Student: How does an antibody grip a site crowded with arginines, where a glutamate, exposed loop backbone and a few nonpolar side chains also need partners? That is the problem on the toxin Res from Pseudomonas putida.

The target: MILWRISAYADLSGTGGLRVSGRWHQAGRPVVYAATSPPGAMLEVLVHLEIDPEDFPTTMRLLRIELPDTVSQAQLPALQPGWSAQPELTRTLGNRFLDDCSALLLPVPSAIMPSTTNYLFNPRHPQAQSAKIQVEDFTPDSRLF

The starting Fv: VH: QVQLQESGPGLVKPSETLSLTCTVSGFSVSDYNLHWVRQAPGKGLEWLGVIFTGGYKYYNTPFTSRLTISVDTSKNQFSLKLSSVTAADTAVYYCARDDNGVLDHWGQGTLVTVSS VL: EIVLTQSPDFQSVTPKEKVTITCRASQSVDTSLHWYQQKPDQSPKLLIKHASTLQSGIPSRFSGSGSGTDFTLTINSLEAEDAATYYCQQGDSYPFTFGQGTKLEIK

A model of the two together, with the target as the first chain:
């Protein structure tokens, strides 16, 4: 299976997750957020950036993350409507996945795009070493801003 | 019962290294992120640093060159070393357990005085 | 670094009155804002976690509210034993930070 991430860094260490909380985790856990397509990864980055096009980083890395189809996946419980406005709920669920460390991936719904699945990747899981990364620099089209 | 207890010398000479140990019971040091916090007499709380599960460490900026936090899983302890101390390092030092960004359990604190 | 500013710094209060303490963050911390009570010569004690969740064993006269940048700790009927210094703390990102504290005294 192929996952995608846009980042300034070309690794899956998840050390950014140690320092800063995200939607699905409280700071203090290594984690990588990934999308199923390059446009999906771009959308997630754009939503988190409150910047003018001139202020957008001139260099971004598109990471193609190749994993065996046999890697373990956890499963979220059914989510109630309004979950995207409840970071305490989503962080509790992601924290449990990361702390249990029983699977490499957790499929999660996108809070931004309906019918879209993103993934949490747990760098501490033994299967993390099976990941192969290909890296491509790119400059986003200015019309995206 | 979850308990944390600081121990170490109450008096340290300037330029020497302050060394404290936190002994915990009711949980394993390997299962929680573990913090040091201090409070100068009559002042507020100052966060010093953390050791994460898995061994990665993060120190508050003023202390990055002087602070070392370590864990000893066989003794269920974690420790603080602060080098090159001055009178400004005189404080009560607390160890604390992290539960999802919350410091939910604290030690009793130990006063360390830096004086000739 | 996220700066937390508490208000007021000090308040002298009458028993049975309602007390409100505020904490303002320099940027959003979502609900990762926690409240502690510290009595003289004691360690801090967790009161409220995640903005509004009462810690087990804490009296129900304590409550917390807010999200994002503006947070409030409320004591609905002040008891004499509530004379203490109160701190907010954010756990959204490292370094963790504390507010400067609010000292409550009994009139």
């Amino acid at each position: 299976m192929i996952l995608w991430r846009i980042s300034a860094y070309a690794d899956l260490s998840g050390t950014g997750g140690l320092r800063v909380s995200g939607r699905w985790h409280q700071a203090g856990r290594p984690v990588v957020y990934a999308a199923t397509s390059p446009p999906g990864a771009m959308l997630e980055v754009l939503v988190h950036l409150e910047i003018d096009p001139e202020d957008f980083p001139t260099t971004m890395r598109l990471l193609r993350i190749e994993l065996p189809d046999t890697v373990s996946q956890a499963q979220l419980p059914a989510l109630q409507p309004g979950w995207s406005a409840q970071p305490e709920l989503t962080r509790t669920l992601g924290n449990r996945f990361l702390d249990d460390c029983s699977a490499l991936l957790l499929p999660v719904p996108s809070a931004i795009m309906p019918s879209t699945t993103n993934y949490l990747f747990n760098p501490r899981h033994p299967q993390a070493q099976s990941a192969k990364i290909q890296v491509e620099d790119f400059t986003p089209d200015s019309r995206l801003f | 019962q979850v308990q944390l207890q600081e121990s170490g010398p109450g008096l340290v000479k300037p330029s020497e290294t302050l060394s404290l140990t936190c002994t915990v019971s009711g949980f394993s040091v390997s299962d929680y992120n573990l913090h040091w916090v201090r409070q100068a007499p009559g002042k507020g709380l100052e966060w010093l640093g953390v050791i994460f599960t898995g061994g990665y460490k993060y120190y508050n900026t003023p202390f990055t060159s002087r602070l070392t936090i370590s864990v000893d899983t066989s003794k269920n302890q974690f420790s603080l070393k602060l080098s090159s101390v001055t009178a400004a390092d005189t404080a009560v030092y607390y160890c604390a357990r992290d539960d999802n960004g919350v410091l939910d359990h604290w030690g009793q604190g130990t006063l360390v005085t830096v004086s000739s | 670094e996220i700066v937390l500013t508490q208000s007021p710094d000090f308040q002298s209060v009458t028993p049975k009155e309602k007390v409100t303490i505020t904490c303002r963050a320099s940027q959003s911390v979502d609900t990762s804002l926690h409240w502690y009570q510290q009595k003289p010569d004691q360690s801090p004690k967790l009161l409220i976690k995640h903005a509004s969740t009462l810690q087990s064993g804490i009296p129900s006269r304590f409550s917390g509210s807010g999200s994002g940048t503006d947070f409030t700790l409320t004591i609905n009927s002040l008891e004499a034993e509530d004379a203490a210094t109160y701190y907010c703390q954010q756990g959204d990102s490292y370094p963790f930070t504390f507010g400067q504290g609010t000292k409550l005294e009994i009139k």

Tutor: Every structure here is computed, and every change in binding reflects how a prediction model rates the interface, not a measurement. Numbering is sequential along each chain.

At the start, heavy-chain Asn33, Phe52, Tyr56 and Tyr58 together cover target Leu18, Arg19 and Gly28, while heavy-chain Thr53 hydrogen-bonds to target Arg124. Light-chain Asp92 and Tyr94 pair backbone to backbone with target Ser21 and Arg19, and light-chain Asp30 and Asp92 form salt bridges with target Arg91. Each variant is compared with the parent, the best design so far.

Student: What does light-chain Thr31→Tyr + Gly91→Ser do?

Tutor: It comes out ahead in the prediction and becomes the parent. Where threonine only grazes target Glu88, tyrosine lies against both Pro87 and Glu88. The serine keeps a backbone hydrogen bond to target Gln26 and adds one through its hydroxyl. Either edit could be responsible.

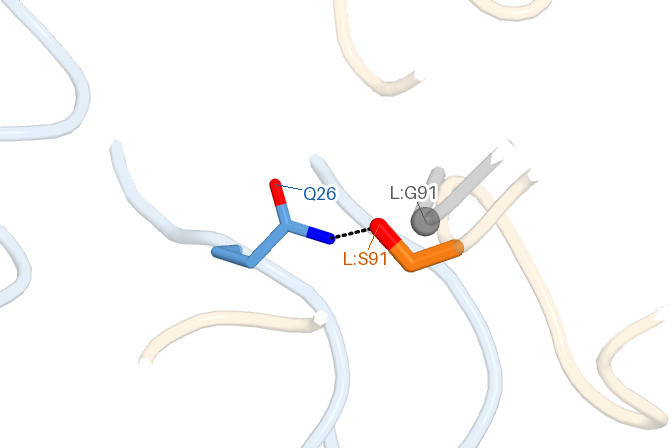
Light-chain Gly91→Ser beside target Gln26, with the old residue gray, the new orange and the target blue. Throughout, dashed lines are the polar contacts of just the one model drawn; the text counts only contacts that most of the models share.

Student: And heavy-chain Asn33→Gln + light-chain Tyr94→Asp?

Tutor: That is predicted to weaken binding greatly. In the parent, the asparagine hydrogen-bonds to target Gly28's backbone, and the tyrosine rests on target Arg19 and Ala27. The variant cannot be placed reliably, so blaming the loss of these contacts is only a guess.

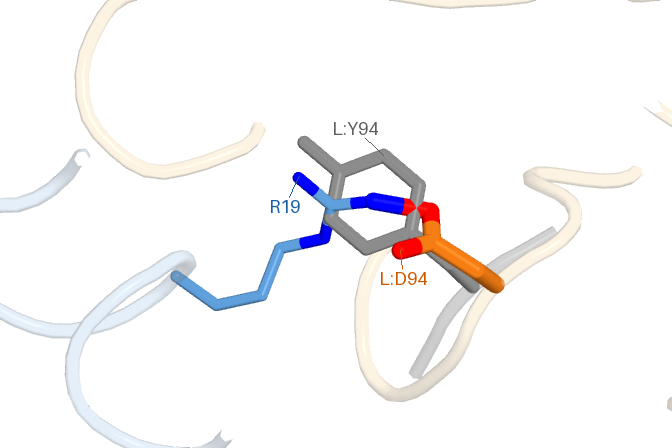
Light-chain Tyr94→Asp near target Arg19, with the old binder laid onto the new pose.

Student: What about heavy-chain Tyr58→His + light-chain Asp92→Tyr?

Tutor: It falls behind in the prediction. Histidine still meets target Arg19. The new tyrosine keeps the backbone bonds to target Ser21 and touches Val20, but cannot form the salt bridge with Arg91. The antibody also shifts, losing hydrogen bonds to target Gly28 and Arg124.

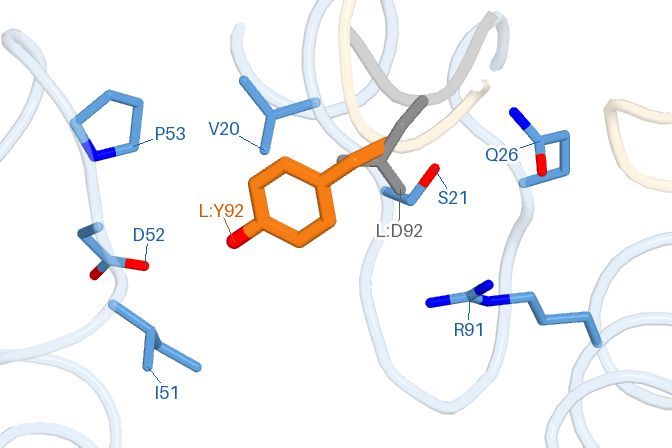
Light-chain Asp92→Tyr among target residues including Val20, Ser21 and Arg91.

Student: Light-chain Tyr31→Ala + Tyr94→Leu?

Tutor: Weaker binding is predicted. Alanine retains target Pro87 but loses Glu88, while leucine retains target Arg19 but loses Ala27. Smaller side chains plausibly cover these surfaces less well, though heavy-chain contacts rearrange too.

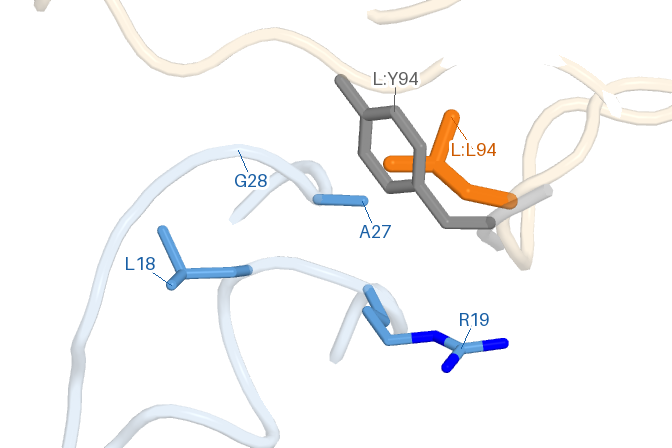
Light-chain Tyr94→Leu with target Leu18, Arg19, Ala27 and Gly28.

Student: How does heavy-chain Tyr56→Trp + light-chain Ser93→Glu + Tyr94→Phe fare?

Tutor: It comes out far behind in the prediction. The original residues touch target Leu18, Arg19, Val20 and Ala27. With no trustworthy arrangement for the variant, contacts cannot show which edit hurts.

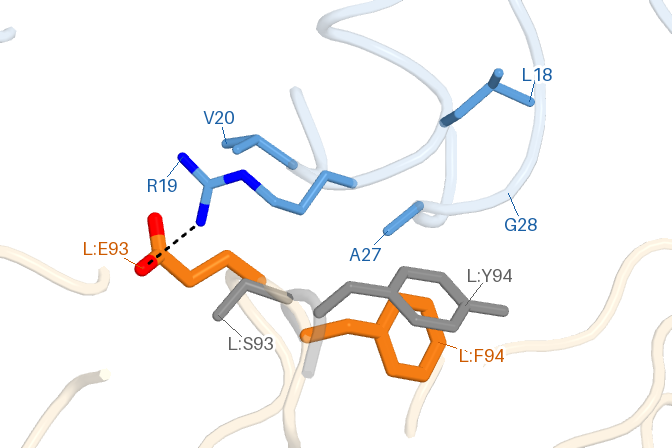
Light-chain Ser93→Glu + Tyr94→Phe near target Arg19, Val20 and Ala27.

Student: And heavy-chain Tyr56→Ser + Asn100→Asp?

Tutor: This pair is predicted to strengthen binding, and both edits carry forward. Aspartate turns a hydrogen bond with target Arg29 into a salt bridge. Serine gives up tyrosine's hydrogen bond to target Arg19 and most of its contact with Leu18. The charge pairing may outweigh those losses, but neither edit appears alone.

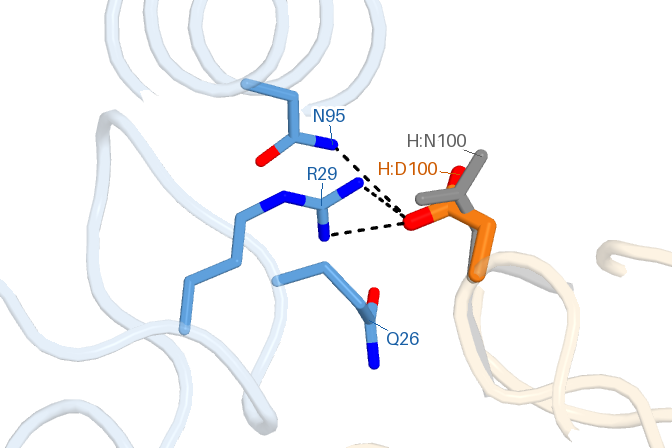
Heavy-chain Asn100→Asp with target Gln26, Arg29 and Asn95.

Student: What of heavy-chain Ser56→Phe + light-chain Ser91→Leu + Tyr94→Leu?

Tutor: The prediction puts it far behind. Phenylalanine regains packing against target Leu18, but light-chain Leu91 loses both hydrogen bonds to target Gln26, and light-chain Leu94 loses target Ala27. Heavy-chain Asp100 also ends up near target Glu88, where like charges may repel.

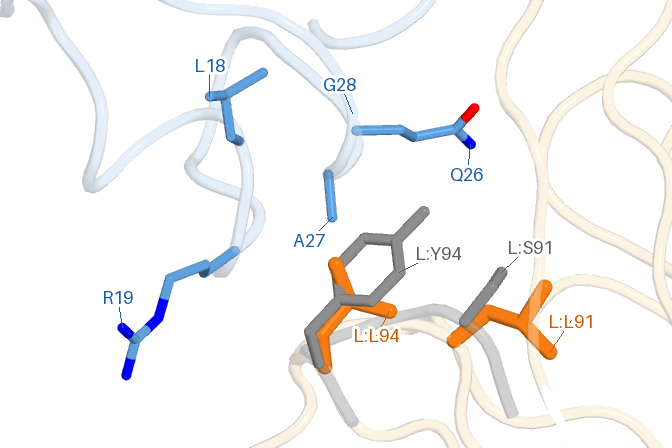
Light-chain Ser91→Leu + Tyr94→Leu near target Arg19, Gln26 and Ala27.

Student: Heavy-chain Lys57→Thr + Tyr58→Phe + light-chain Asp30→Ser?

Tutor: It comes out ahead in the prediction and is the new parent. The contacts don't explain why: phenylalanine rests on target Arg19 as tyrosine does, heavy-chain position 57 has no consistent contact either way, and serine forfeits a salt bridge with target Arg91. Removing lysine's positive charge might suit an arginine-rich site.

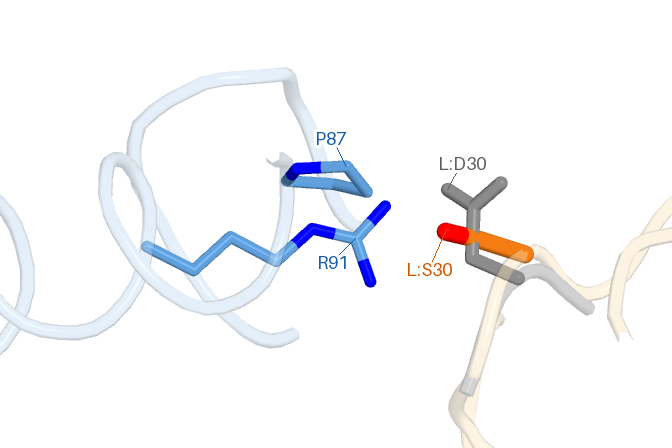
Light-chain Asp30→Ser beside target Pro87 and Arg91.

Student: What happens with heavy-chain Phe58→Tyr + light-chain Tyr31→Ser?

Tutor: Binding is predicted to weaken. Either heavy-chain ring meets target Arg19. Serine touches and hydrogen-bonds to target Glu88, whereas the light-chain tyrosine spans target Pro87, Glu88 and Arg91. Reduced coverage may contribute.

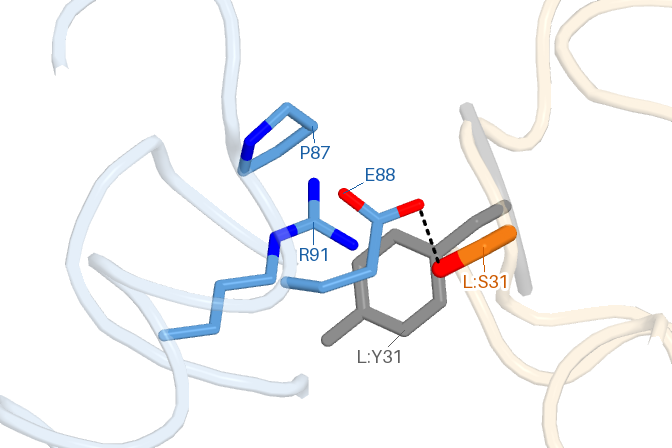
Light-chain Tyr31→Ser with target Pro87, Glu88 and Arg91.

Student: And light-chain Asp92→Arg + Phe96→Tyr?

Tutor: That lands far behind in the prediction, without a dependable structure. The parent's phenylalanine makes no regular target contact, but its aspartate pairs with target Arg91, so charge reversal is the likelier culprit.

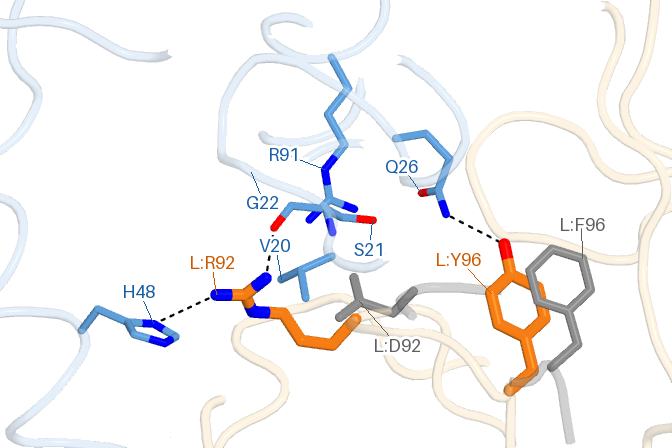
Light-chain Asp92→Arg + Phe96→Tyr among target residues including Ser21, Gln26 and Arg91.

Student: Light-chain Asp92→His + Tyr94→Phe?

Tutor: It is predicted to weaken binding. Both positions keep their backbone bonds, and phenylalanine even adds contact with target Gly28. However, the salt bridge to target Arg91 disappears, as does light-chain Ser91's side-chain bond to target Gln26.

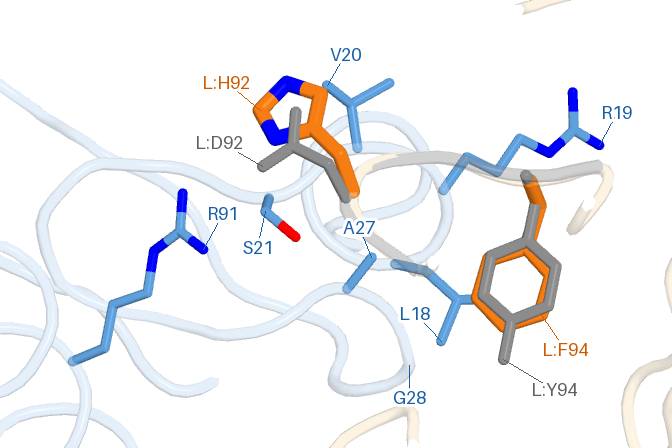
Light-chain Asp92→His + Tyr94→Phe near target Arg19, Ser21, Gly28 and Arg91.

Student: How about light-chain Tyr31→Leu + Ser93→Val?

Tutor: It comes out about level in the prediction, so the parent stays. Valine, like serine, sits against target Val20. Leucine only brushes target Glu88, and light-chain hydrogen bonds to target Gln26 vanish while one to Ser21 appears. The contacts leave unclear why those losses cost so little.

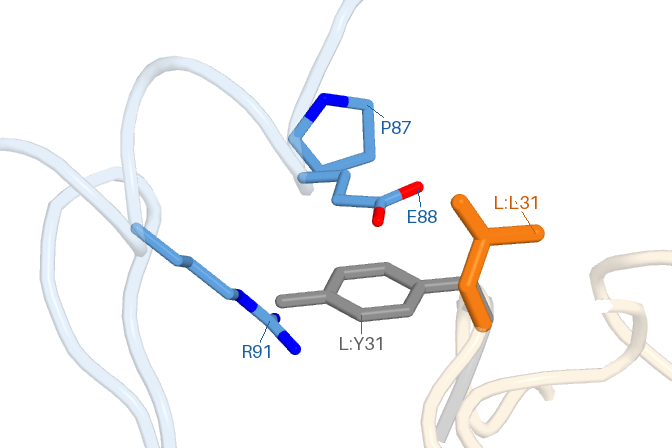
Light-chain Tyr31→Leu with target Pro87, Glu88 and Arg91.

Student: And heavy-chain Phe58→Glu + light-chain Asp92→Lys?

Tutor: Much weaker binding is predicted. Glutamate gains a salt bridge with target Arg19, but lysine loses the one with target Arg91 and probably repels it. Heavy-chain links to target Gly28, Arg29 and Arg124 also break.

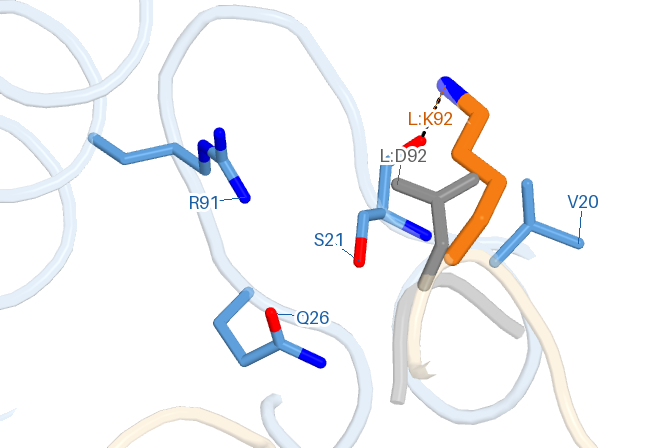
Light-chain Asp92→Lys with target Val20, Ser21, Gln26 and Arg91.

Student: What about heavy-chain Thr53→Leu + Phe58→Asp + light-chain Tyr31→Ser?

Tutor: It trails the parent in the prediction. Aspartate forms a salt bridge with target Arg19, but leucine, lacking threonine's hydroxyl, bonds to target Arg124 through its own backbone instead. Serine loses tyrosine's hold on the target helix. The new charge pair apparently cannot compensate.

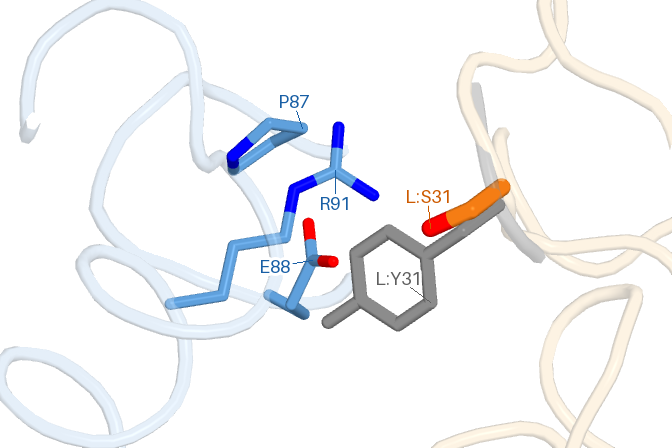
Light-chain Tyr31→Ser shown with target Pro87, Glu88 and Arg91.

Student: Heavy-chain Phe58→Ile + light-chain Tyr31→Thr?

Tutor: This comes out behind in the prediction. Isoleucine still meets target Arg19, but threonine covers only Glu88 of tyrosine's patch on the target. Hydrogen bonds to target Gln26, Gly28 and Arg124 also drop out, suggesting a looser fit overall.

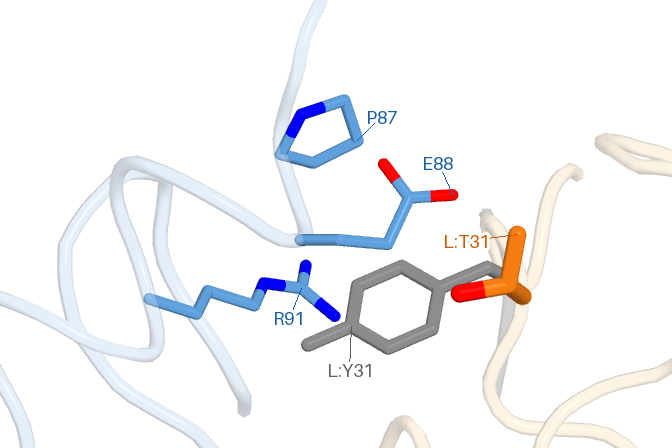
Light-chain Tyr31→Thr with target Pro87, Glu88 and Arg91.

Student: Which design is best overall?

Tutor: The current parent, which is far ahead of the start in the prediction and has a confidently modelled interface. It carries heavy-chain Tyr56→Ser + Lys57→Thr + Tyr58→Phe + Asn100→Asp and light-chain Asp30→Ser + Thr31→Tyr + Gly91→Ser.

Its sequence: VH: QVQLQESGPGLVKPSETLSLTCTVSGFSVSDYNLHWVRQAPGKGLEWLGVIFTGGSTFYNTPFTSRLTISVDTSKNQFSLKLSSVTAADTAVYYCARDDDGVLDHWGQGTLVTVSS VL: EIVLTQSPDFQSVTPKEKVTITCRASQSVSYSLHWYQQKPDQSPKLLIKHASTLQSGIPSRFSGSGSGTDFTLTINSLEAEDAATYYCQQSDSYPFTFGQGTKLEIK

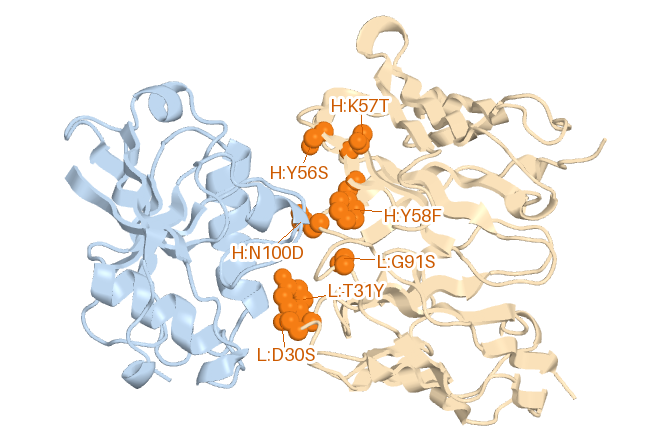
The whole final complex, with the target pale blue, the binder pale orange and side chains that differ from the start as orange spheres.

Student: So what does this target want from a binder?

Tutor: The edits come in groups, so individual preferences are inferences. The predictions favor aspartate at light-chain 92 facing target Arg91, and at heavy-chain 100 facing target Arg29. Not every salt bridge pays: light-chain Asp30 appears dispensable, and both variants with an acid at heavy-chain 58 fall behind.

For packing, they favor heavy-chain Phe58 and light-chain Tyr94 around target Arg19, and light-chain Tyr31 across the target's Pro87 helix, although leucine there holds level alongside light-chain Val93. Heavy-chain Phe52, never edited, covers target Leu18 and Gly28. Small polar side chains supply the hydrogen bonds: light-chain Ser32 and Ser91 to target Gln26, and heavy-chain Asn33 and Thr53 to target Gly28 and Arg124.

Above all, the predictions argue against replacing light-chain Tyr94 or Asp92, especially with a positive charge at 92. Every variant that alters either comes out behind.